# Reshaping a Nanobody Interface on a Nucleotidyltransferase Domain Protein

The target is a nucleotidyltransferase domain-containing protein from Lactococcus.

Target sequence: MSVLSMKEIVEKIRPIIKEYQIPEVWIFGSYARNEASENSDIDLVVNSSDIDDYAFLFDLEEKIEKVLNRSVDIIEEETLYNKRTPQRERFNTSVRNEMFKLI

Starting nanobody (VHH), numbered sequentially along the chain: QVQLVESGGGLVQVGGSLRLSCVVSGSIDFIYRMGWYRQAPGKRREMVADIDDDGITIYAGSVKGRFTISRDNAKKTSYLQMNNVKPEDTGVYYCRLRALGSYWGQGTQVTVSS

The two are predicted to dock like this:
Amino acid sequence: MSVLSMKEIVEKIRPIIKEYQIPEVWIFGSYARNEASENSDIDLVVNSSDIDDYAFLFDLEEKIEKVLNRSVDIIEEETLYNKRTPQRERFNTSVRNEMFKLI
Amino acid sequence: QVQLVESGGGLVQVGGSLRLSCVVSGSIDFIYRMGWYRQAPGKRREMVADIDDDGITIYAGSVKGRFTISRDNAKKTSYLQMNNVKPEDTGVYYCRLRALGSYWGQGTQVTVSS
Repeated sequence: MSVLSMKEIVEKIRPIIKEYQIPEVWIFGSYARNEASENSDIDLVVNSSDIDDYAFLFDLEEKIEKVLNRSVDIIEEETLYNKRTPQRERFNTSVRNEMFKLI
Repeated sequence: QVQLVESGGGLVQVGGSLRLSCVVSGSIDFIYRMGWYRQAPGKRREMVADIDDDGITIYAGSVKGRFTISRDNAKKTSYLQMNNVKPEDTGVYYCRLRALGSYWGQGTQVTVSS
């Protein structure tokens, strides 16, 4: 397997993102830092209002993994604003600082 | 240099119980989610259970009511308690953690025998 380009990722995930009515997608992690290798996960943030978030997110994750042939980690954007603990806040800030919009 | 070490796998009789552990070592500040996946021979790896940093859990339908995931944040450890095991629970069990990266363990074999 090779490192996917941003164009390739967008082209392959767009039909799925449209099917799931996801208005916005960001990328973070090694792909966003231009540090990805062939074994890197693709780390995404999605904006979703679905109340059953975990089941929805895992189903979405599986669909995207199939088209990209890569492991995928999806974070719901709303969780990046949870401020319960200092550790959680540092994590959230780190993701927000490096993420950039794909869709 | 984050490492995930699974333990607790092995042979268990149908209807029996087994407890899996996953200990995280290395420099990691915050673990957003910890989870367990499994893969039977010839099948796709599937999610079994997941727990977030607030303790909210989700389970695959096939294990709901029989398996319980928990985590100890101080020890950076997740546990999968497997009760009333069935032959279809046989497979390699992988722990996964989600932080500023996603990390996987090497897997531990669980074999359910009649």

Structures and outcomes alike are computed, not measured: each variant is judged from a predicted complex and from how favorable its interface looks.

## S102R

S102R, in CDR3, may render the binder less potent than the template at binding the target, by prediction. In the template, S102 hydrogen-bonds to target D41 and packs against it. R102 keeps only the packing. Nearby, binder R96 loses its salt bridge with the same D41, and L100 no longer packs on target S94. An arginine beside an aspartate sounds favorable, but here the larger side chain probably disturbs an arrangement that already satisfies D41. The template is unchanged.

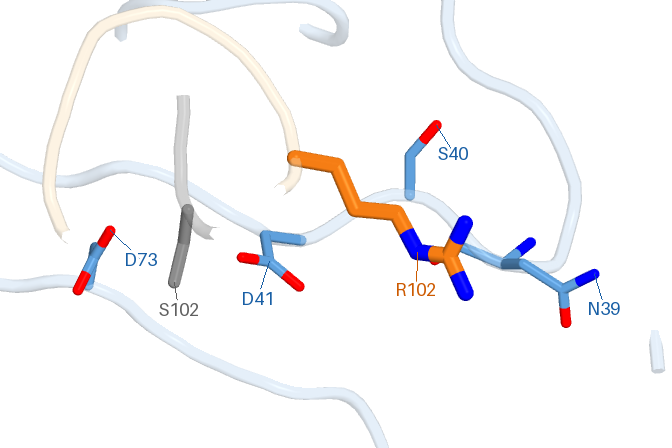
S102R in close-up, with the old side chain gray, the new one orange and target residues N39, S40, D41 and D73 blue. Throughout, dashed lines are the polar contacts of just the one model drawn; a bond that most other predictions lack is treated as absent in the text.

## R33F/I58L

Provided R33F and I58L are present, the binder's predicted hold on the target will loosen greatly. In the template, R33 in CDR1 packs on target Y54, while I58 in CDR2 packs on Y54 and F58. The variant has no dependable predicted pose, so its new contacts cannot be read. Both edits keep or add greasy surface, so lost hydrophobicity is an unlikely explanation; losing the charge of R33 may matter more. The pair leaves the two effects unseparated, and neither edit is carried forward.

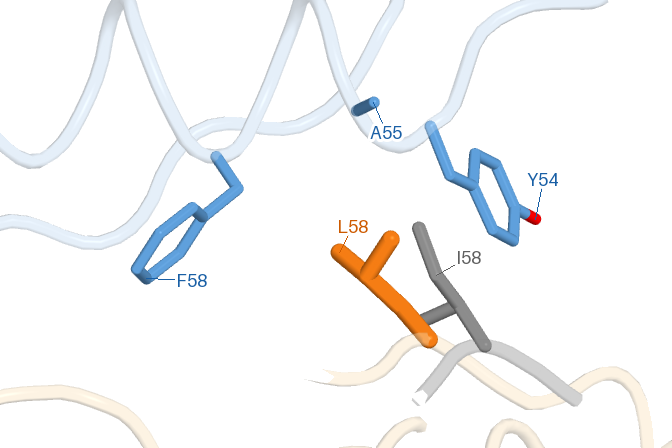
I58L in close-up, beside target residues Y54, A55 and F58.

## F30Y/R33S

The interface with the target after F30Y and R33S is plausibly less stable, according to the prediction. Y30, in CDR1, still packs on target Q87, R88 and F91, just as F30 does. S33 is different: it makes no lasting contact, where R33 packs on Y54. The binder also shifts, costing the D29 salt bridge with target R90 and the packing of D50 on F58, although Y37 now reaches F58 and S102 packs on D73. The short serine probably leaves a gap that arginine fills. The template stands.

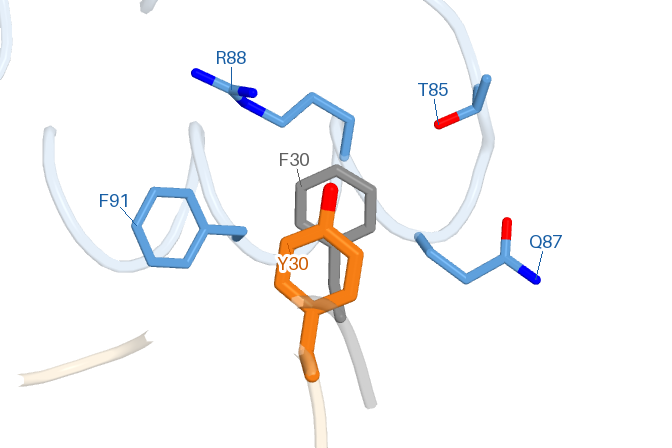
F30Y in close-up, with target residues T85, Q87, R88 and F91.

## F30N/R33L

F30N with R33L may render the binder far less potent than the template at binding the target, as modelled. The template's F30 lies across target Q87, R88 and F91, and its R33 packs on Y54. With both replaced, no trustworthy placement emerges, so the new contacts remain unknown. Asparagine is small and polar, and probably a poor substitute for an aromatic ring against F91. R33L removes a charge at the same time, so the blame cannot be divided. Both edits are dropped.

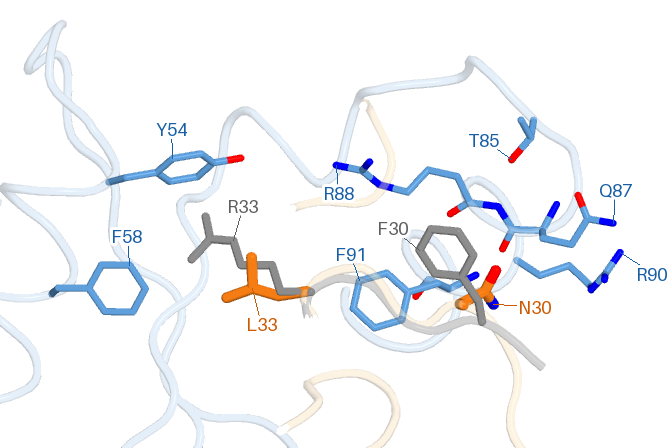
F30N and R33L, with the variant laid onto the earlier design's pose, near target residues Y54, F58, T85, Q87, R88, R90 and F91.

## D52E/S102W

Provided D52E and S102W are present, the binder's hold on the target is expected to loosen greatly. D52, in CDR2, hydrogen-bonds to target Y54 and packs on it; S102, in CDR3, does the same with D41. The variant's pose is too uncertain to show what replaces these contacts. D52E keeps the negative charge but lengthens the side chain, whereas S102W swaps a small polar residue for a very large aromatic one. That bulk may be hard to accommodate, though the pair does not prove it. The template is retained.

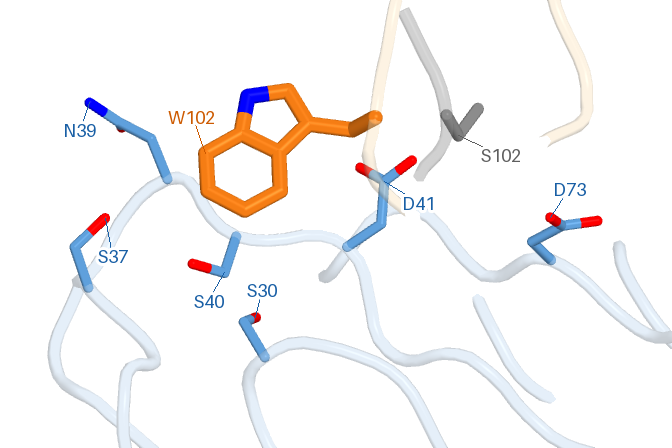
S102W, with the variant laid onto the earlier design's pose, near target residues S30, S37, N39, S40, D41 and D73.

## I56R

The interface with the target after I56R is plausibly more stable, by prediction. I56, in CDR2, packs on target Y54. R56 keeps that packing and adds a salt bridge with target E76, an acid that isoleucine cannot pair with. Elsewhere, R33 gains a hydrogen bond to Y54, D29 packs on Q87 and Y32 packs on D73, while D50 gives up its packing on F58. The new charge pair is the likeliest source of the gain. I56R is carried forward into the template.

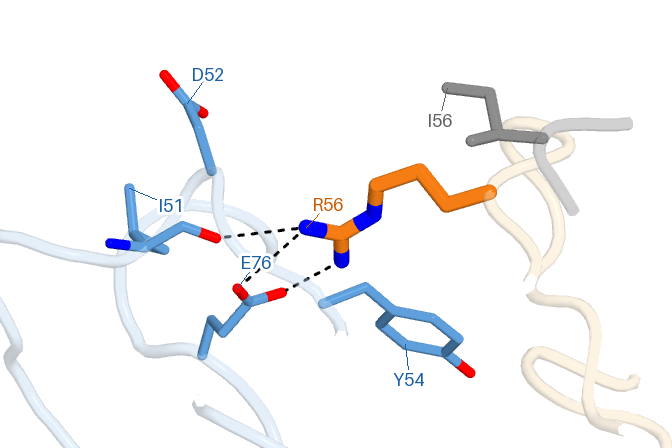
I56R in close-up, with target residues I51, D52, Y54 and E76.

## R56M/A99E

R56M with A99E may render the binder far less potent than the new template at binding the target, in the model's view. M56 still packs on target Y54 but, being uncharged, loses the salt bridge with E76. In CDR3, A99 grazes target D73 and F91; E99 grazes only F91. The pose moves too, and Y32 trades its contacts with D73 for a hydrogen bond to T79 and packing on R88. Losing the charge pair with E76 probably contributes, but A99E and the shift cloud the picture. R56 and A99 stay.

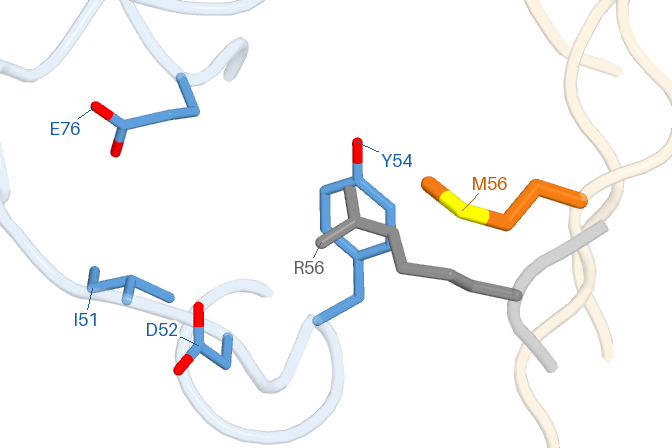
R56M in close-up, with target residues I51, D52, Y54 and E76.

## F30H/R96K

Provided F30H and R96K are present, the binder's hold on the target will roughly hold, as predicted. H30 packs on the same target residues as F30: Q87, R88 and F91. K96, in CDR3, keeps a positive charge but loses the salt bridge that R96 makes with target D41, and only brushes S71 and D73. Y32 also leaves D73, while D53 gains a salt bridge with R84 and S102 a hydrogen bond to D73. These gains may offset the losses. Neither edit is adopted.

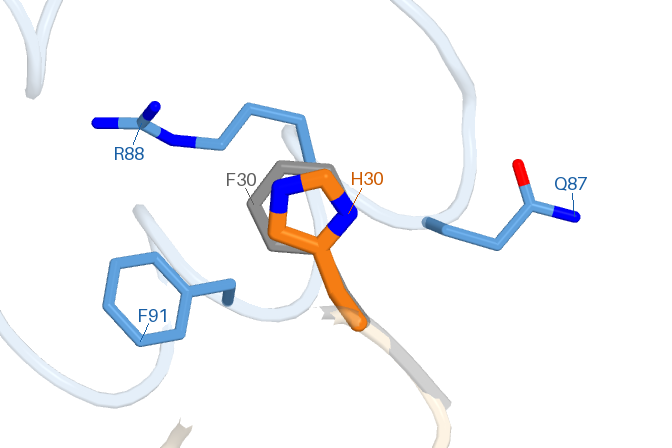
F30H in close-up, with target residues Q87, R88 and F91.

## R33Y/I58T

The interface with the target after R33Y and I58T is plausibly much less stable, on the computed evidence. In the current template, R33 packs on target Y54, hydrogen-bonds to it and forms a salt bridge with E61. I58 packs on Y54, A55 and F58. The variant yields no reliable pose. Tyrosine can still stack and hydrogen-bond, but it cannot replace arginine's charge opposite E61, a likely weakness. I58T also makes a greasy contact point more polar, so the cause stays shared. The template does not change.

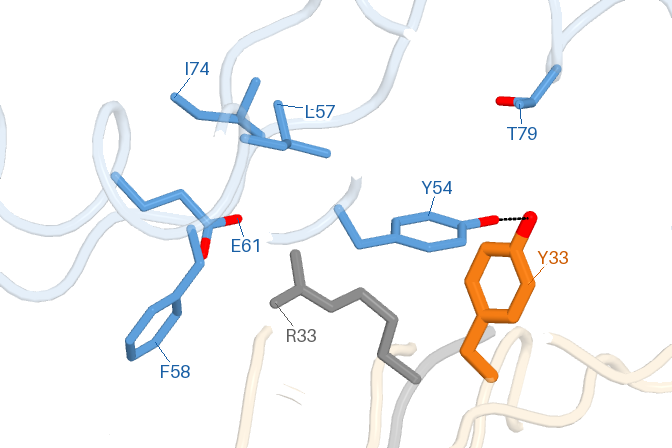
R33Y in close-up, with target residues Y54, L57, F58, E61, I74 and T79.

## Y32R/A99G

Y32R with A99G may render the binder more potent than the template at binding the target, by prediction. Y32, in CDR1, hydrogen-bonds to target D73 and packs on D73, I75 and F91. R32 keeps the packing on I75 and F91 and meets D73 through a salt bridge; R33 gains one with D73 as well. G99 touches D73 and F91 as lightly as A99 does. Added positive charge near D73 is the plausible benefit, although A99G is not tested separately. Both edits enter the template.

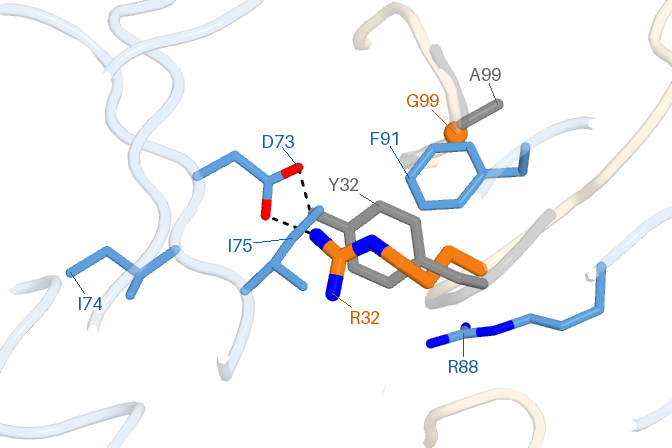
Y32R and A99G in close-up, with target residues D73, I74, I75, R88 and F91.

## D29G/F30L

Provided D29G and F30L are present, the binder's hold on the target is predicted to loosen. D29 packs on target Q87 and forms a salt bridge with R90. G29 has no side chain to do either, leaving a hydrogen bond from its backbone to Q87. L30 still packs on Q87, R88 and F91, but without an aromatic ring. R33 and D50 both gain packing on F58, apparently too little to compensate. The lost charge pair with R90 is a reasonable suspect, not an isolated one. D29 and F30 remain.

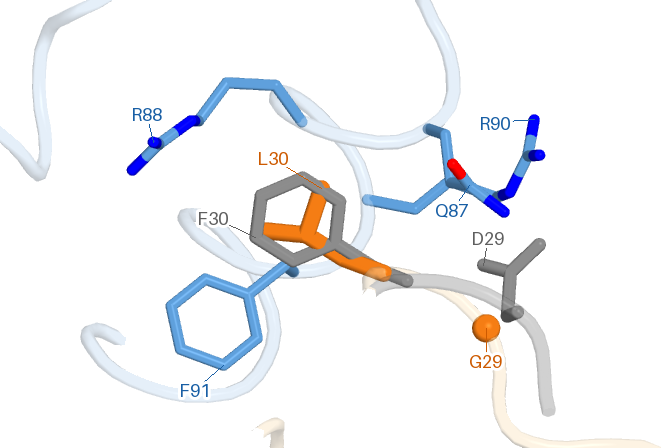
D29G and F30L in close-up, with target residues Q87, R88, R90 and F91.

## D50A/S102R

The interface with the target after D50A and S102R is plausibly much less stable, as computed. R102 does well locally: it forms a salt bridge with target D41, packs on it and hydrogen-bonds to the backbone of N39. A50, in CDR2, packs on F58 but loses D50's hydrogen bond to Y54 and its packing there. R33 also drops its salt bridge with D73, while R98 gains one with E65. Removing the polar group of D50 may outweigh what R102 gains, though the pair cannot settle this. Both edits are left behind.

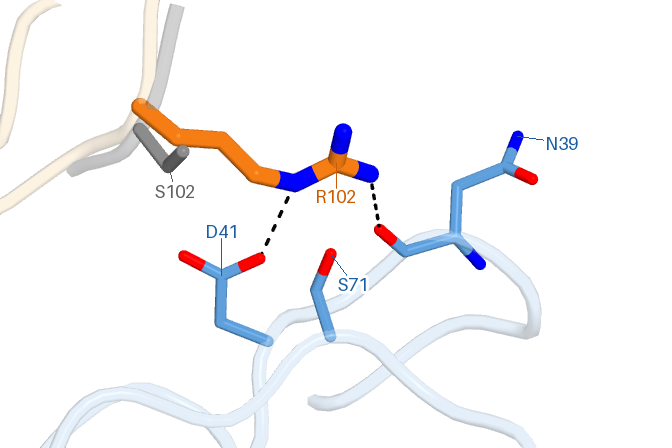
S102R in close-up on the later template, with target residues N39, D41 and S71.

## D54E/R56S

D54E with R56S may render the binder less potent than the template at binding the target, by prediction. E54, in CDR2, preserves the salt bridge that D54 makes with target R84. S56 merely grazes Y54, whereas R56 packs on it, pairs with E76 and hydrogen-bonds to the backbone of I51. R33 loses its salt bridges with E61 and D73, and D50 its hydrogen bond to Y54. Serine is too short and uncharged to replace arginine, which probably explains part of the loss. The template keeps D54 and R56.

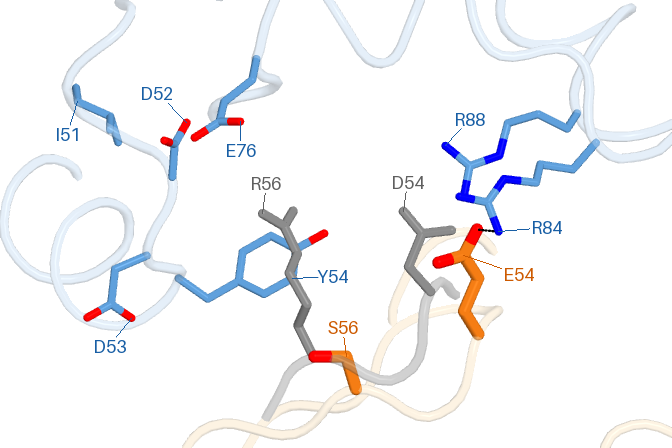
D54E and R56S in close-up, with target residues I51, D52, D53, Y54, E76, R84 and R88.

## R96Y

Provided R96Y is present, the binder's hold on the target will stay about the same, as modelled. R96 forms a salt bridge with target D41; Y96 only grazes F58. Binder R98 takes over the salt bridge with D41 and adds a hydrogen bond to S71, but gives up its salt bridges with E61 and D73. One nearby arginine thus seems to cover for the other, at a cost that leaves no net gain. R96 is kept.

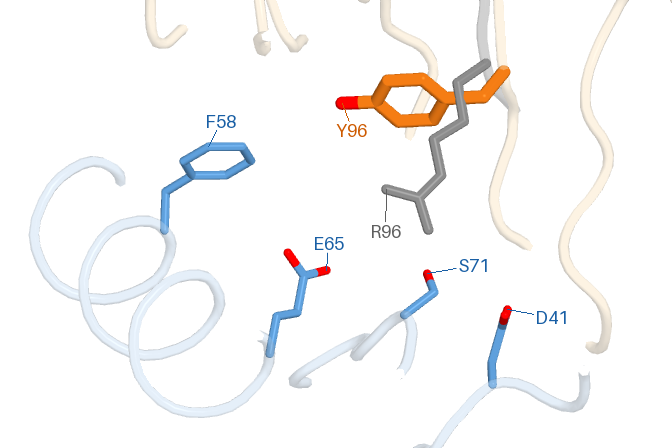
R96Y in close-up, with target residues D41, F58, E65 and S71.

## I58V/L100S

The interface with the target after I58V and L100S is plausibly more stable, by prediction. V58, in CDR2, still packs on target Y54 and A55, and now also on F58. In CDR3, L100 packs on F91, while S100 barely reaches it. Valine is smaller than isoleucine but still hydrophobic, which may suit this pocket; why losing L100's packing is tolerated is not clear from the contacts. Credit belongs to the pair, and both edits join the template.

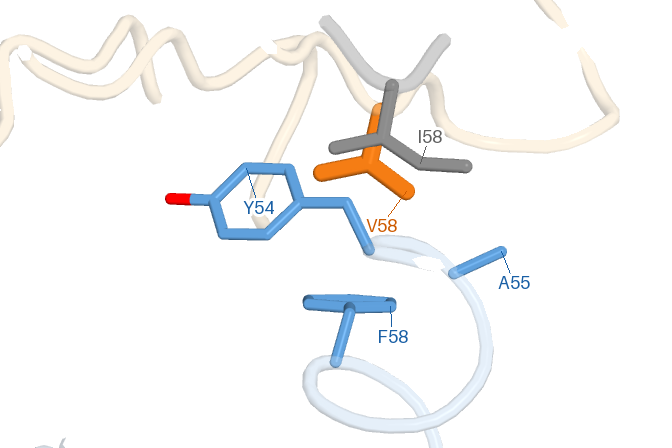
I58V in close-up, with target residues Y54, A55 and F58.

## D52F

D52F may render the binder less potent than the template at binding the target, according to the prediction. F52 packs on target Y54, as D52 does. Around it, however, R33 loses its hydrogen bond to Y54, and D50 loses both its hydrogen bond and its packing there. D54 gains a hydrogen bond to Y54, and R96 a salt bridge with E65. The bulky ring probably crowds out polar contacts around Y54. D52 stays.

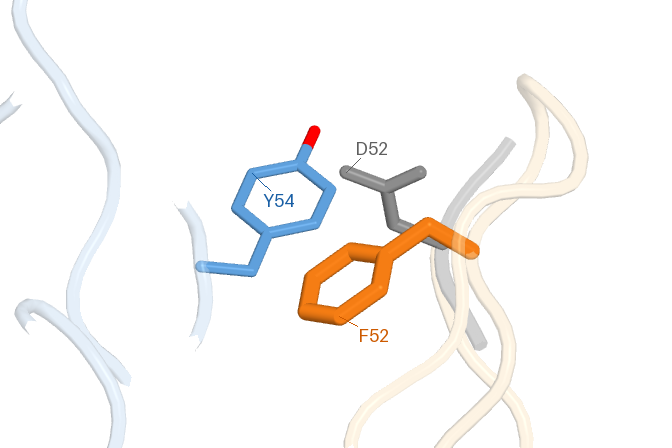
D52F in close-up, with target residue Y54.

## The resulting design

The best design overall is the I58V/L100S variant, which also carries I56R, Y32R and A99G. It is predicted to bind far better than the starting nanobody.

Final sequence: QVQLVESGGGLVQVGGSLRLSCVVSGSIDFIRRMGWYRQAPGKRREMVADIDDDGRTVYAGSVKGRFTISRDNAKKTSYLQMNNVKPEDTGVYYCRLRGSGSYWGQGTQVTVSS

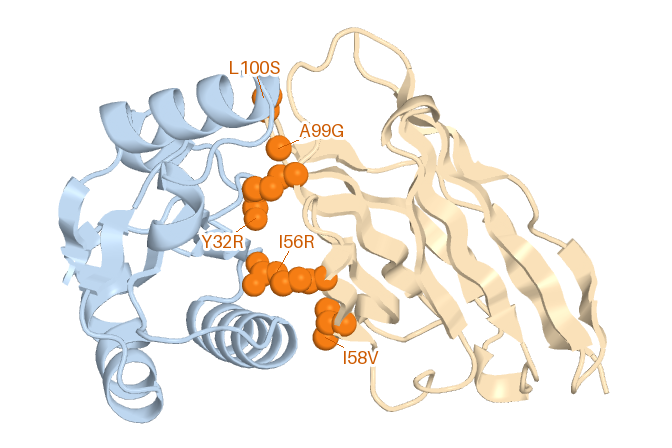
The whole final complex, with the target pale blue, the binder pale orange and the side chains that differ from the start shown as orange spheres.

## What this target wants from a binder

The predictions favor charge matched to charge around a hydrophobic center. Target E61, D73 and E76 call for arginines: R33 and R98 for E61, R32 and R33 for D73, R56 for E76. R56 has the clearest support, since I56R helps alone and both variants that remove it do worse, albeit with companion edits. Every replacement of R33 fares worse, always in a pair.

Target R84, R88 and R90 favor binder acids: D54, D53 and D29. Glutamate at 54 keeps the contact with R84, but D53 is never varied.

Position 30 favors an aromatic ring against Q87, R88 and F91; histidine is tolerated alongside R96K. Position 58 favors a compact hydrophobic residue, with valine the best seen, though only in combination. Around Y54, D50 and D52 are best left alone: phenylalanine at 52 is unfavorable by itself, and alanine at 50 fares badly beside S102R.

Position 96 is permissive. Position 102 favors small, polar serine: arginine there is unfavorable alone, even though D41 is close. The broader caution is to avoid bulk where a small residue already fits, and to avoid trading a charged contact for a neutral one merely because some packing survives.